The target is an archaeal ArsR family transcriptional regulator.

Target sequence: MQRKKYHPDAYLERKRNVIRGLKARTKILEVMGRANALTIKEVSGLAVLSYSTSRHHLRLLEDEQIVKRKGKRPYKWKITGKGQKRLNQLS

Starting antibody Fv, with heavy (HC) and light (LC) chains each numbered sequentially: VH: QVQLVQSGAEVKKPGSSVKVSCKASGYTFGDHFMHWVRQAPGQGLEWMGEIIALDDITDYNQRFKGRVTITADESTSTAYMELSSLRSEDTAVYYCARGFETRQQVIAIWGQGTLVTVSS VL: DIVMTQTPLSLSVTPGQPASISCRSSQSLVSSYGLTYLHWYLQKPGQSPQLLIYEVSNRASGVPDRFSGSGSGTDFTLKISRVEAEDVGVYYCMQALSDPYTFGQGTKLEIK

Folding the sequences together gives this model.
């Protein structure tokens, strides 16, 4: 039985990974994987998460360099190369 | 439930300013964009701008060229729209409105409107 | 700015008959992630606008199924399969793809 429950980059190395956080970060990374760059507003709508939840987890992902913000406020957020390489190895 | 209650009608002279308040209840105020939309008598709807209180991020319709200032006070769950250098064509009903759930660009819950009349 | 053009601007309908309102945008309303940011509102006489349909075809809570939305890209349609007296008011389409958000001119629906 093979079931991928959470996005590999949803697991933070420097934080405790509780299920609610893993679910939220998985939704965020899935929508960002299909898009070039997104604001928090756009992530909130696409991932079906509150603005505050989206903001919180994007910042946690940024702290581990899985995503980065670009431009000026409102910033657009993008997945970095670090997260992409981990997915290629886990199939 | 979710309610947006706006301040009362105002009569203003040209060149002055008006500040309309919008008190929100029934939801987490900082989690939703608040929009401002106006409607001149017998006319359509015109989006003025938006704010998200959690990050204090605003965005404005360029047609107002810095005459509009949108603010929010999270402690009182109140958003404000101030329009300066008023002209007679600014006579309108001004609405605050909240985004739809997580789809913040879908304007869904509207206040009752505030009539601002600009006359000499 | 994206210009939203509604036709007709006025509509007079016998109760029980269908109604159709067109909305056309000056550019595509489809985002890079495949969502289309076109919404419909009804403003009943003396009331604030109310959301009818979001993202082309999704009915808001409490909106009767006689209301339906369709379209793609730049051309959109709101249909009322059987008009009732409570449907009178002004209908607006709105785009939320880019700033500033813009509305169509409105279509006034009256009962004959």

All structures and binding effects here are computed predictions that only experiments could confirm.

## Step 1: HC 105, LC 33 and LC 101

Q: Do phenylalanine in place of HC Gln105, leucine in place of LC Tyr33 and glutamate in place of LC Tyr101 give the target a stronger partner than the starting design?

A: No, a far weaker one is predicted. Originally, HC Gln105 rests against target Lys41 and LC Tyr101 hydrogen-bonds to it, while LC Tyr33 touches target Ala35, Leu38 and Leu46 and hydrogen-bonds to Glu42. The variant cannot be placed reliably, and no single mutation can be blamed.

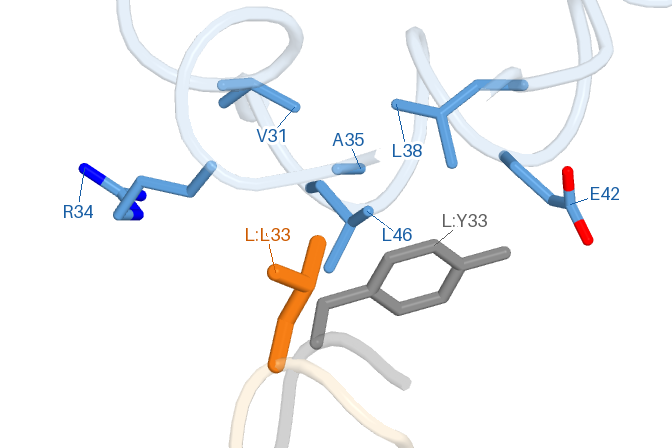
Leucine (orange) in place of LC Tyr33 (gray), with target residues in blue, including Ala35, Leu38, Glu42 and Leu46. Each close-up shows one of several predicted models, with close polar atoms joined by dashes; the discussion ignores those that don't recur across predictions.

## Step 2: HC 55

Q: How would you characterise the effect of methionine in place of HC Asp55?

A: Very unfavourable: predicted binding suffers greatly. This CDR-H2 aspartate forms a salt bridge with target Arg55 and hydrogen-bonds to Tyr51 and, through its backbone, Arg73. Methionine yields no trustworthy complex, probably because it lacks the charge and polar oxygens that suit this patch.

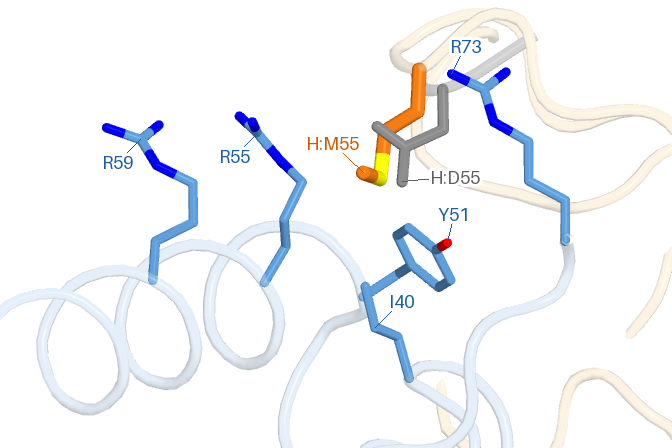
Methionine in place of HC Asp55, near target Tyr51, Arg55 and Arg73.

## Step 3: HC 102

Q: Does valine in place of HC Thr102 leave binding better or worse?

A: Worse, by prediction. This CDR-H3 threonine lies against target Val48 and Leu49, which might seem to invite valine, yet the variant's placement is uncertain. The two side chains have similar shapes, so the hydroxyl may matter, though the contacts do not show how.

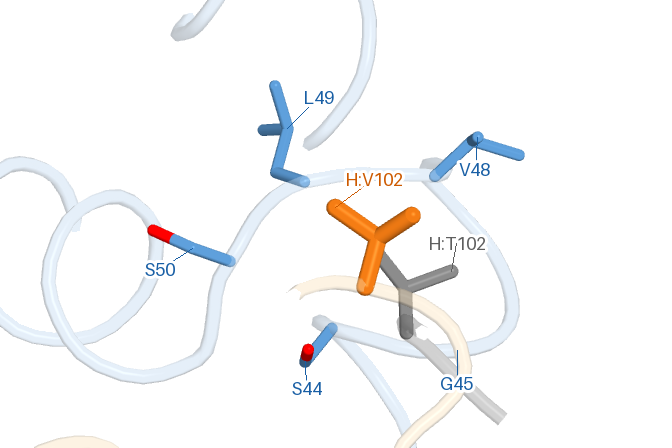
Valine in place of HC Thr102, near target Val48 and Leu49.

## Step 4: HC 54, 57 and 102

Q: What happens to affinity with tyrosine in place of HC Leu54, aspartate in place of HC Ile57 and phenylalanine in place of HC Thr102?

A: Predicted affinity falls steeply. In the starting design, HC Leu54 covers target Tyr51, Ser52 and Arg55, HC Ile57 meets target Pro74, and HC Thr102 meets target Val48 and Leu49. No convincing arrangement emerges afterwards; the rings may crowd the surface, or the charge may suit it poorly.

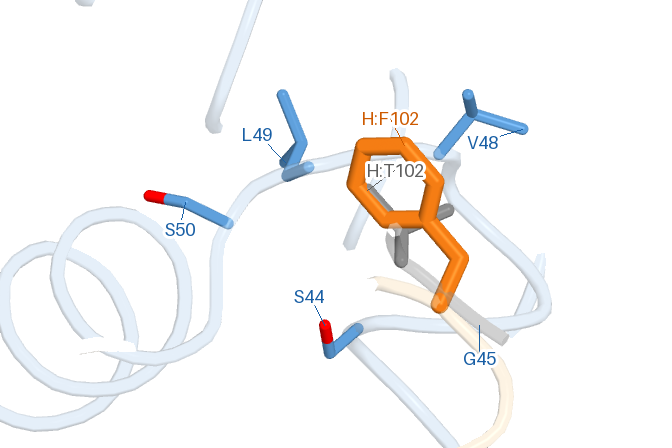
Phenylalanine in place of HC Thr102, near target Gly45, Val48 and Leu49.

## Step 5: HC 52

Q: Imagine a binder differing only by alanine in place of HC Ile52. How would its affinity compare?

A: Much lower affinity is expected. This CDR-H2 isoleucine presses against target Tyr51. The variant has no dependable binding geometry, plausibly because a lone methyl group cannot reach that ring.

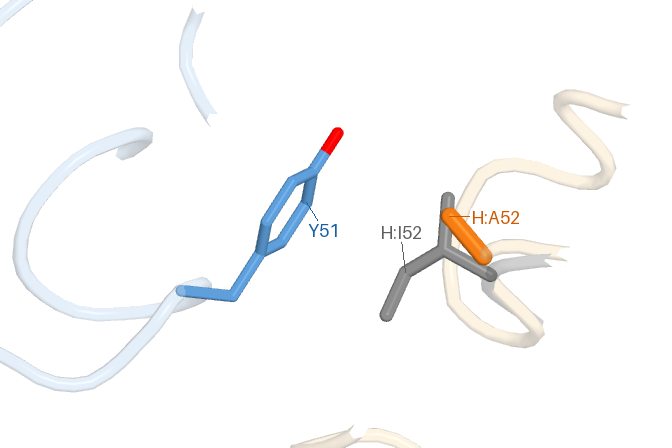
Alanine in place of HC Ile52, overlaid on the earlier pose beside target Tyr51.

## Step 6: HC 52 again

Q: Could valine in place of HC Ile52 give the target a stronger partner?

A: No, the prediction is a far weaker one. Valine keeps the branching and gives up just one carbon, yet its complex is also unresolved. Together with alanine, this suggests that contact with target Tyr51 needs isoleucine's full reach.

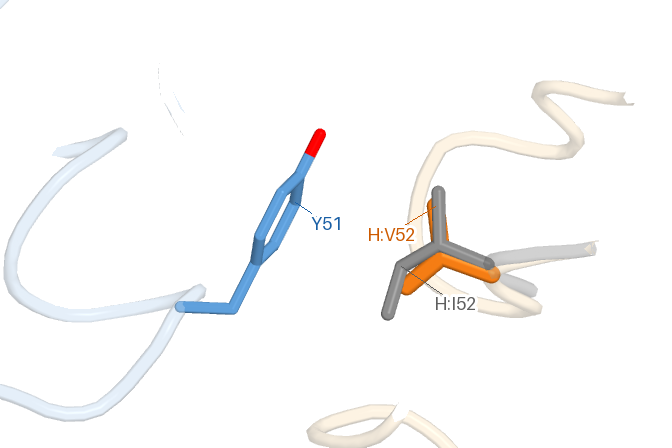
Valine in place of HC Ile52, beside target Tyr51.

## Step 7: HC 54, HC 102 and LC 33

Q: What is the effect of valine in place of HC Leu54, tryptophan in place of HC Thr102 and asparagine in place of LC Tyr33?

A: Unfavourable: modelled binding suffers. The original residues sit against target Tyr51, Val48 and Leu46 respectively, among others. Shrinking two and enlarging the other may spoil that fit, but without a reliable structure the cause stays open.

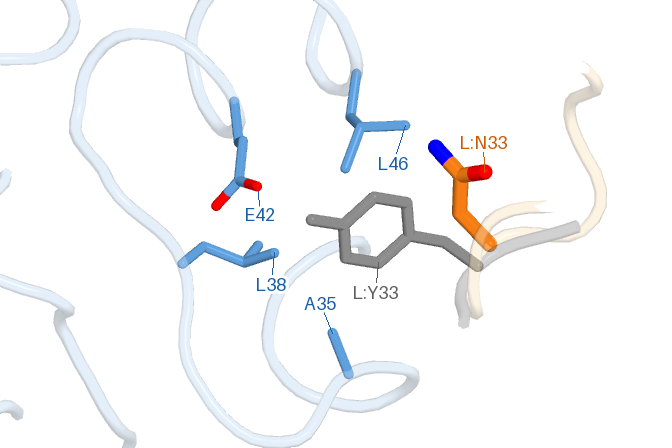
Asparagine in place of LC Tyr33, overlaid on the earlier pose near target Ala35, Leu38, Glu42 and Leu46.

## Step 8: HC 105

Q: Does tryptophan in place of HC Gln105 leave binding better or worse?

A: Better, by prediction, and this design becomes the current lead. Glutamine leaned on target Lys41, whereas tryptophan lies across Glu42, Gly45 and Leu46. Glycine leaves an open patch on a helix, which a broad, flat ring probably covers well.

Nearby, LC Tyr33 gains contact with target Val31 and hydrogen bonding to Arg34 while leaving Leu38, and HC Thr102 loses touch with target Val48.

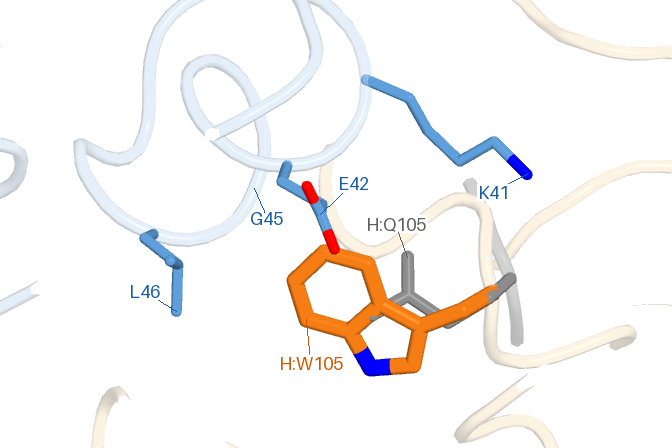
Tryptophan in place of HC Gln105, near target Lys41, Glu42, Gly45 and Leu46.

## Step 9: HC 31

Q: What happens to affinity with leucine in place of HC Asp31?

A: Computed affinity drops sharply below the current lead's. This CDR-H1 aspartate hydrogen-bonds to both the backbone and side chain of target Ser52. Leucine's side chain can do neither, which may be why no credible complex appears.

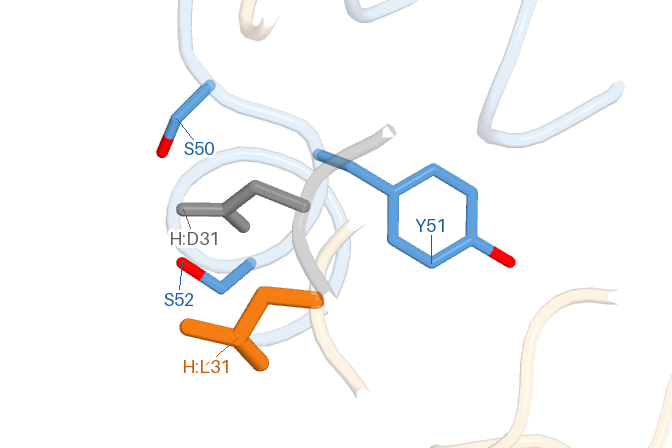
Leucine in place of HC Asp31, near target Ser50, Tyr51 and Ser52.

## Step 10: LC 99

Q: Imagine the current lead with asparagine in place of LC Asp99. How would its affinity compare?

A: Higher affinity is predicted, and the mutation joins HC Trp105 in the current lead. Neither residue at this CDR-L3 position makes lasting contact with the target, so contacts do not explain the gain. Removing the charge might act indirectly on the neighbouring loops.

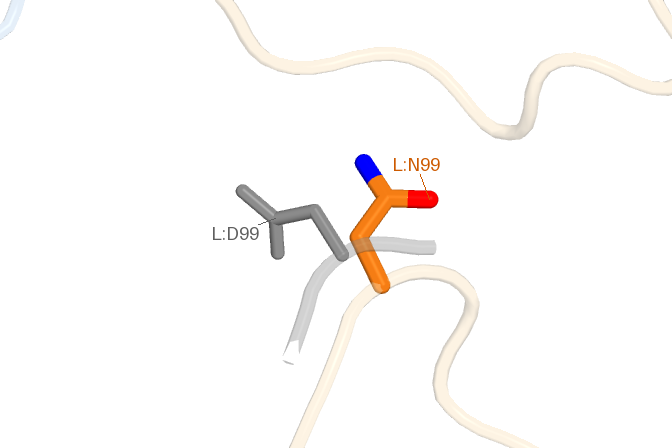
Asparagine in place of LC Asp99, with no target residue close enough to draw.

## Step 11: LC 33

Q: Does phenylalanine in place of LC Tyr33 give the target a stronger partner?

A: No, an equivalent one is predicted, so the current lead stands. Without its hydroxyl, this CDR-L1 ring loses a hydrogen bond to target Arg34, but still touches Val31, Arg34 and Leu46 and adds Ala35 and Leu38. The extra nonpolar contact may offset the lost bond.

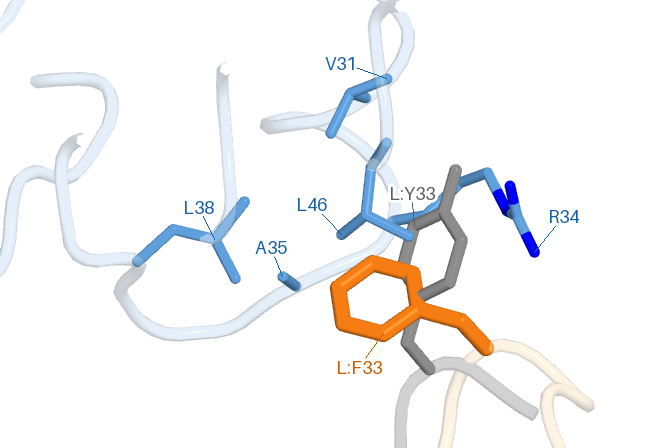
Phenylalanine in place of LC Tyr33, among target Val31, Arg34, Ala35, Leu38 and Leu46.

## Step 12: HC 31, 33 and 105

Q: How would you characterise glutamine in place of HC Asp31, tyrosine in place of HC Phe33 and tyrosine in place of HC Trp105?

A: Strongly unfavourable for predicted binding. The mutations affect the hydrogen bonds to target Ser52, the ring against Lys41 and Tyr51, and the cover over Gly45 and Leu46. The new interface cannot be drawn with confidence, and any of them could be responsible.

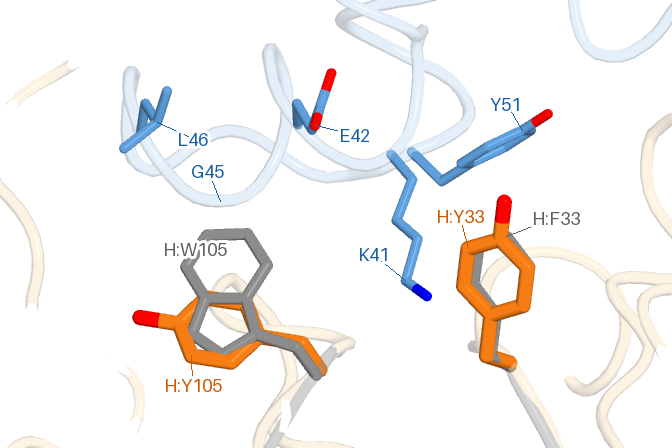
Tyrosines in place of HC Trp105 and HC Phe33, overlaid on the earlier pose near target Lys41, Gly45, Leu46 and Tyr51.

## Step 13: HC 104

Q: Is binding better or worse with proline in place of HC Gln104?

A: Neither; modelled binding looks about equal, and the current lead stays. Proline keeps glutamine's contact with target Lys41. HC Ile57 gains contact with target Pro74 and HC Glu101 with target Ser50, while HC Arg103 hydrogen-bonds to the backbone of target Gly45. However, LC Tyr33 loses target Val31 and Arg34, perhaps cancelling those gains.

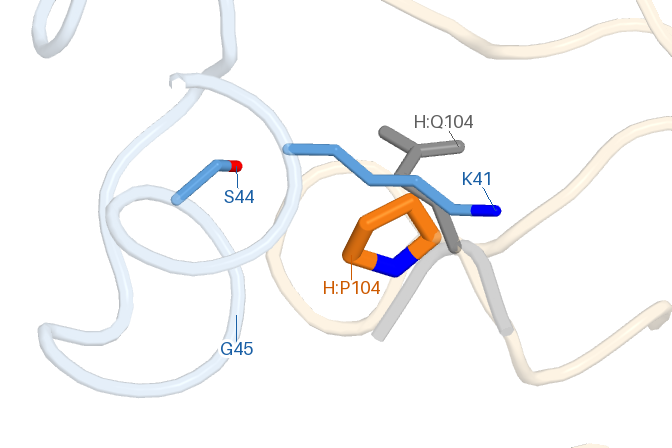
Proline in place of HC Gln104, near target Lys41, Ser44 and Gly45.

## Step 14: HC 99, LC 33 and LC 100

Q: What happens to affinity with threonine in place of HC Gly99, phenylalanine in place of LC Tyr33 and threonine in place of LC Pro100?

A: Predicted affinity holds steady, and the set is not kept. Neither threonine site engages the target consistently, before or after. The ring trades target Val31 and Arg34 for Ala35 and Leu38, retaining Leu46. HC Ile57 reaches target Pro74 and HC Gln104 hydrogen-bonds to target Ser44, with no apparent net benefit.

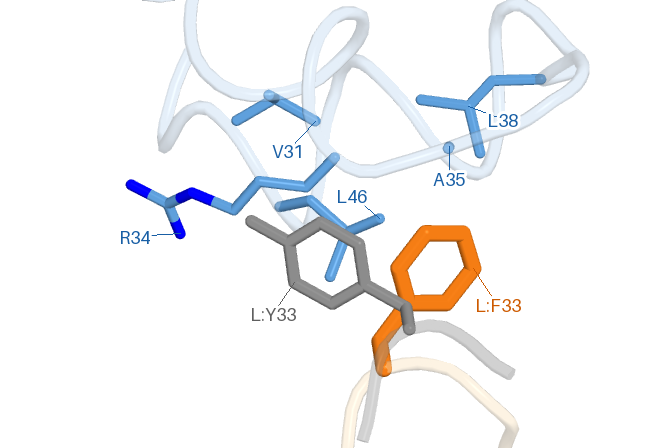
Phenylalanine in place of LC Tyr33, near target Ala35, Leu38 and Leu46.

## Step 15: HC 54, 102 and 105

Q: Imagine isoleucine in place of HC Leu54, serine in place of HC Thr102 and lysine in place of HC Trp105. How would affinity compare?

A: It is predicted to be far below the current lead's. There, HC Trp105 covers target Gly45 and Leu46, HC Thr102 touches target Val48 and Leu49 and shares a backbone hydrogen bond with Gly45, and HC Leu54 meets target Tyr51. The variant finds no clear seat. Lysine seems ill suited to a nonpolar patch, but the subtler mutations could also contribute.

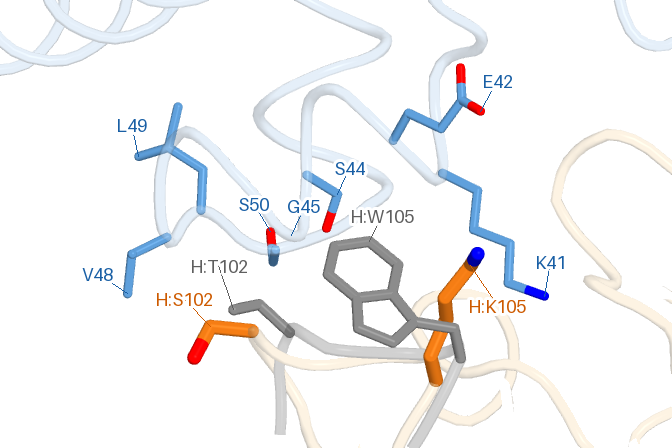
Serine in place of HC Thr102 and lysine in place of HC Trp105, near target Lys41, Gly45, Val48 and Leu49.

## Step 16: HC 57

Q: Would threonine in place of HC Ile57 give the target a stronger partner?

A: No, a comparable one is expected, leaving the current lead unchanged. Isoleucine only grazes target Tyr51, Arg73 and Pro74, and threonine similarly brushes Tyr51 and Pro74. HC Asp59 picks up target Pro74 as HC Leu54 loses target Arg55. Such light contact probably explains the tolerance.

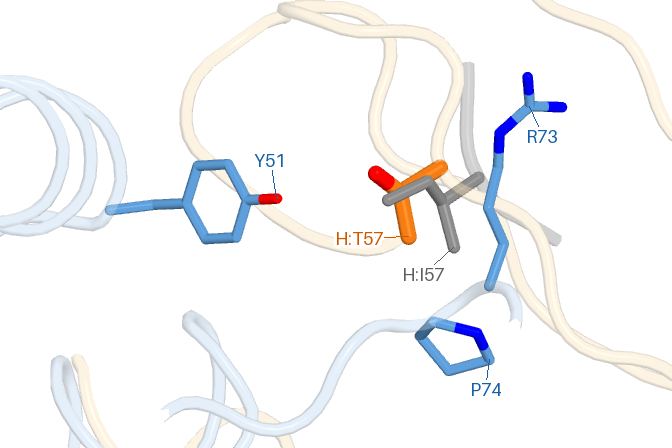
Threonine in place of HC Ile57, near target Tyr51, Arg73 and Pro74.

## Step 17: HC 31, HC 56 and LC 101

Q: What is the effect of arginine in place of HC Asp31, alanine in place of HC Asp56 and aspartate in place of LC Tyr101?

A: Very unfavourable: computed binding suffers badly. HC Asp31 and LC Tyr101 supply hydrogen bonds to target Ser52 and Lys41 respectively, while HC Asp56 merely skims target Arg73. Losing those bonds is a plausible cause, though the variant's structure is too uncertain to tell.

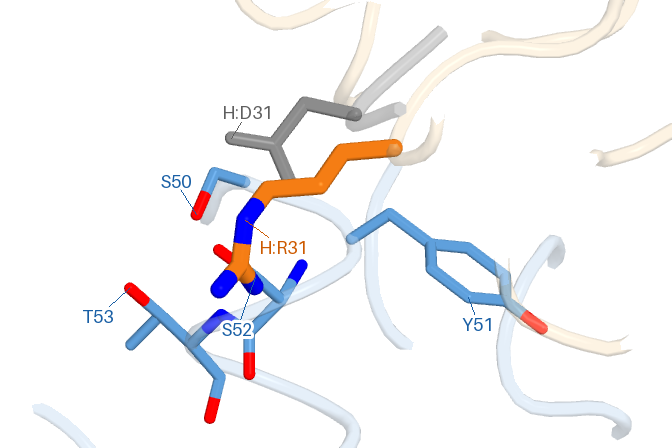
Arginine in place of HC Asp31, overlaid on the earlier pose near target Ser50, Tyr51, Ser52 and Thr53.

## Step 18: HC 101, HC 104 and LC 33

Q: Do serine in place of HC Glu101, proline in place of HC Gln104 and phenylalanine in place of LC Tyr33 leave binding better or worse?

A: Better, by prediction, and all three are kept. Glutamate had no stable target contact, whereas serine's backbone hydrogen-bonds to target Ser44. Proline stays against target Lys41, and phenylalanine exchanges the hydrogen bond to target Arg34 for added contact with Ala35 and Leu38. HC Asp31 and HC Arg103 gain hydrogen bonds to the target backbone at Tyr51 and Gly45 respectively, and HC Ile57 settles against target Pro74.

Proline and phenylalanine are each neutral alone, and serine is untested alone, so the credit belongs to the combination, which may seat CDR-H3 better.

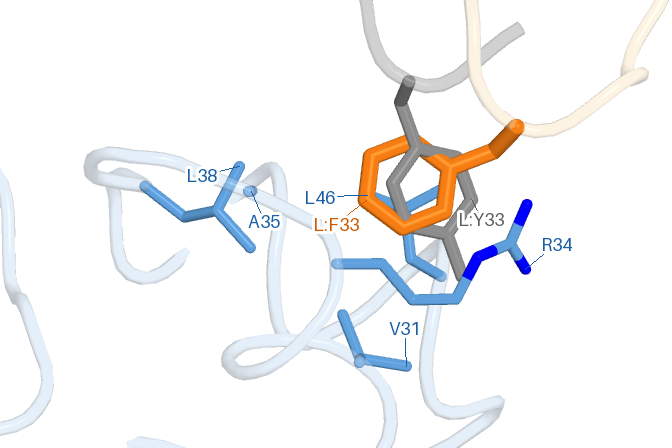
Phenylalanine in place of LC Tyr33, with target Val31, Arg34, Ala35, Leu38 and Leu46.

## What the target wants

The best design comes from step 18 and carries HC Ser101, HC Pro104, HC Trp105, LC Phe33 and LC Asn99. It is predicted to bind far better than the start, with moderate confidence in its modelled interface.

Final sequence: VH: QVQLVQSGAEVKKPGSSVKVSCKASGYTFGDHFMHWVRQAPGQGLEWMGEIIALDDITDYNQRFKGRVTITADESTSTAYMELSSLRSEDTAVYYCARGFSTRPWVIAIWGQGTLVTVSS VL: DIVMTQTPLSLSVTPGQPASISCRSSQSLVSSFGLTYLHWYLQKPGQSPQLLIYEVSNRASGVPDRFSGSGSGTDFTLKISRVEAEDVGVYYCMQALSNPYTFGQGTKLEIK

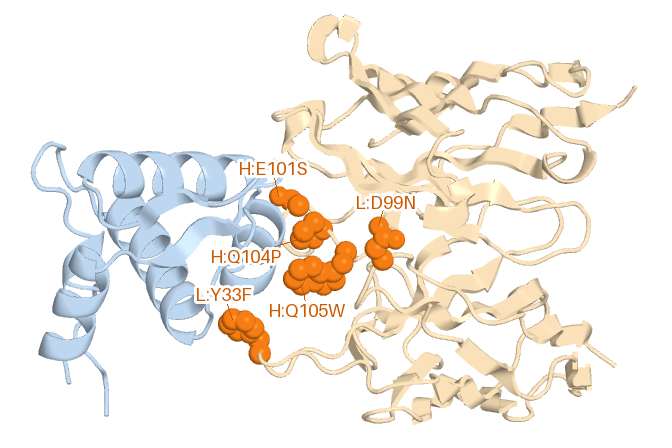
The final complex, with the target pale blue, the binder pale orange and side chains that differ from the start as orange spheres.

Around target Tyr51, the predictions favour keeping the original chemistry: an acid at HC 55 for target Arg55 and Tyr51, a hydrogen-bond acceptor at HC 31 for target Ser52, and a full-length isoleucine at HC 52. HC Phe33 and HC Leu54 complete that patch. Target Lys41 is held by a salt bridge from HC Glu50 and a hydrogen bond from LC Tyr101, although none of these last four binder residues is tested alone.

On the neighbouring helical surface, the predictions favour a broad aromatic ring at HC 105 over target Gly45 and Leu46, and threonine at HC 102 beside target Val48 and Leu49. Either tyrosine or phenylalanine serves at LC 33, with phenylalanine favoured in combination with HC Ser101 and HC Pro104. Asparagine is preferred to aspartate at LC 99, and HC 57 tolerates threonine.

The predictions argue against making HC Asp31 or HC Asp55 nonpolar, shortening HC Ile52, or assuming that a similar shape makes a mutation safe.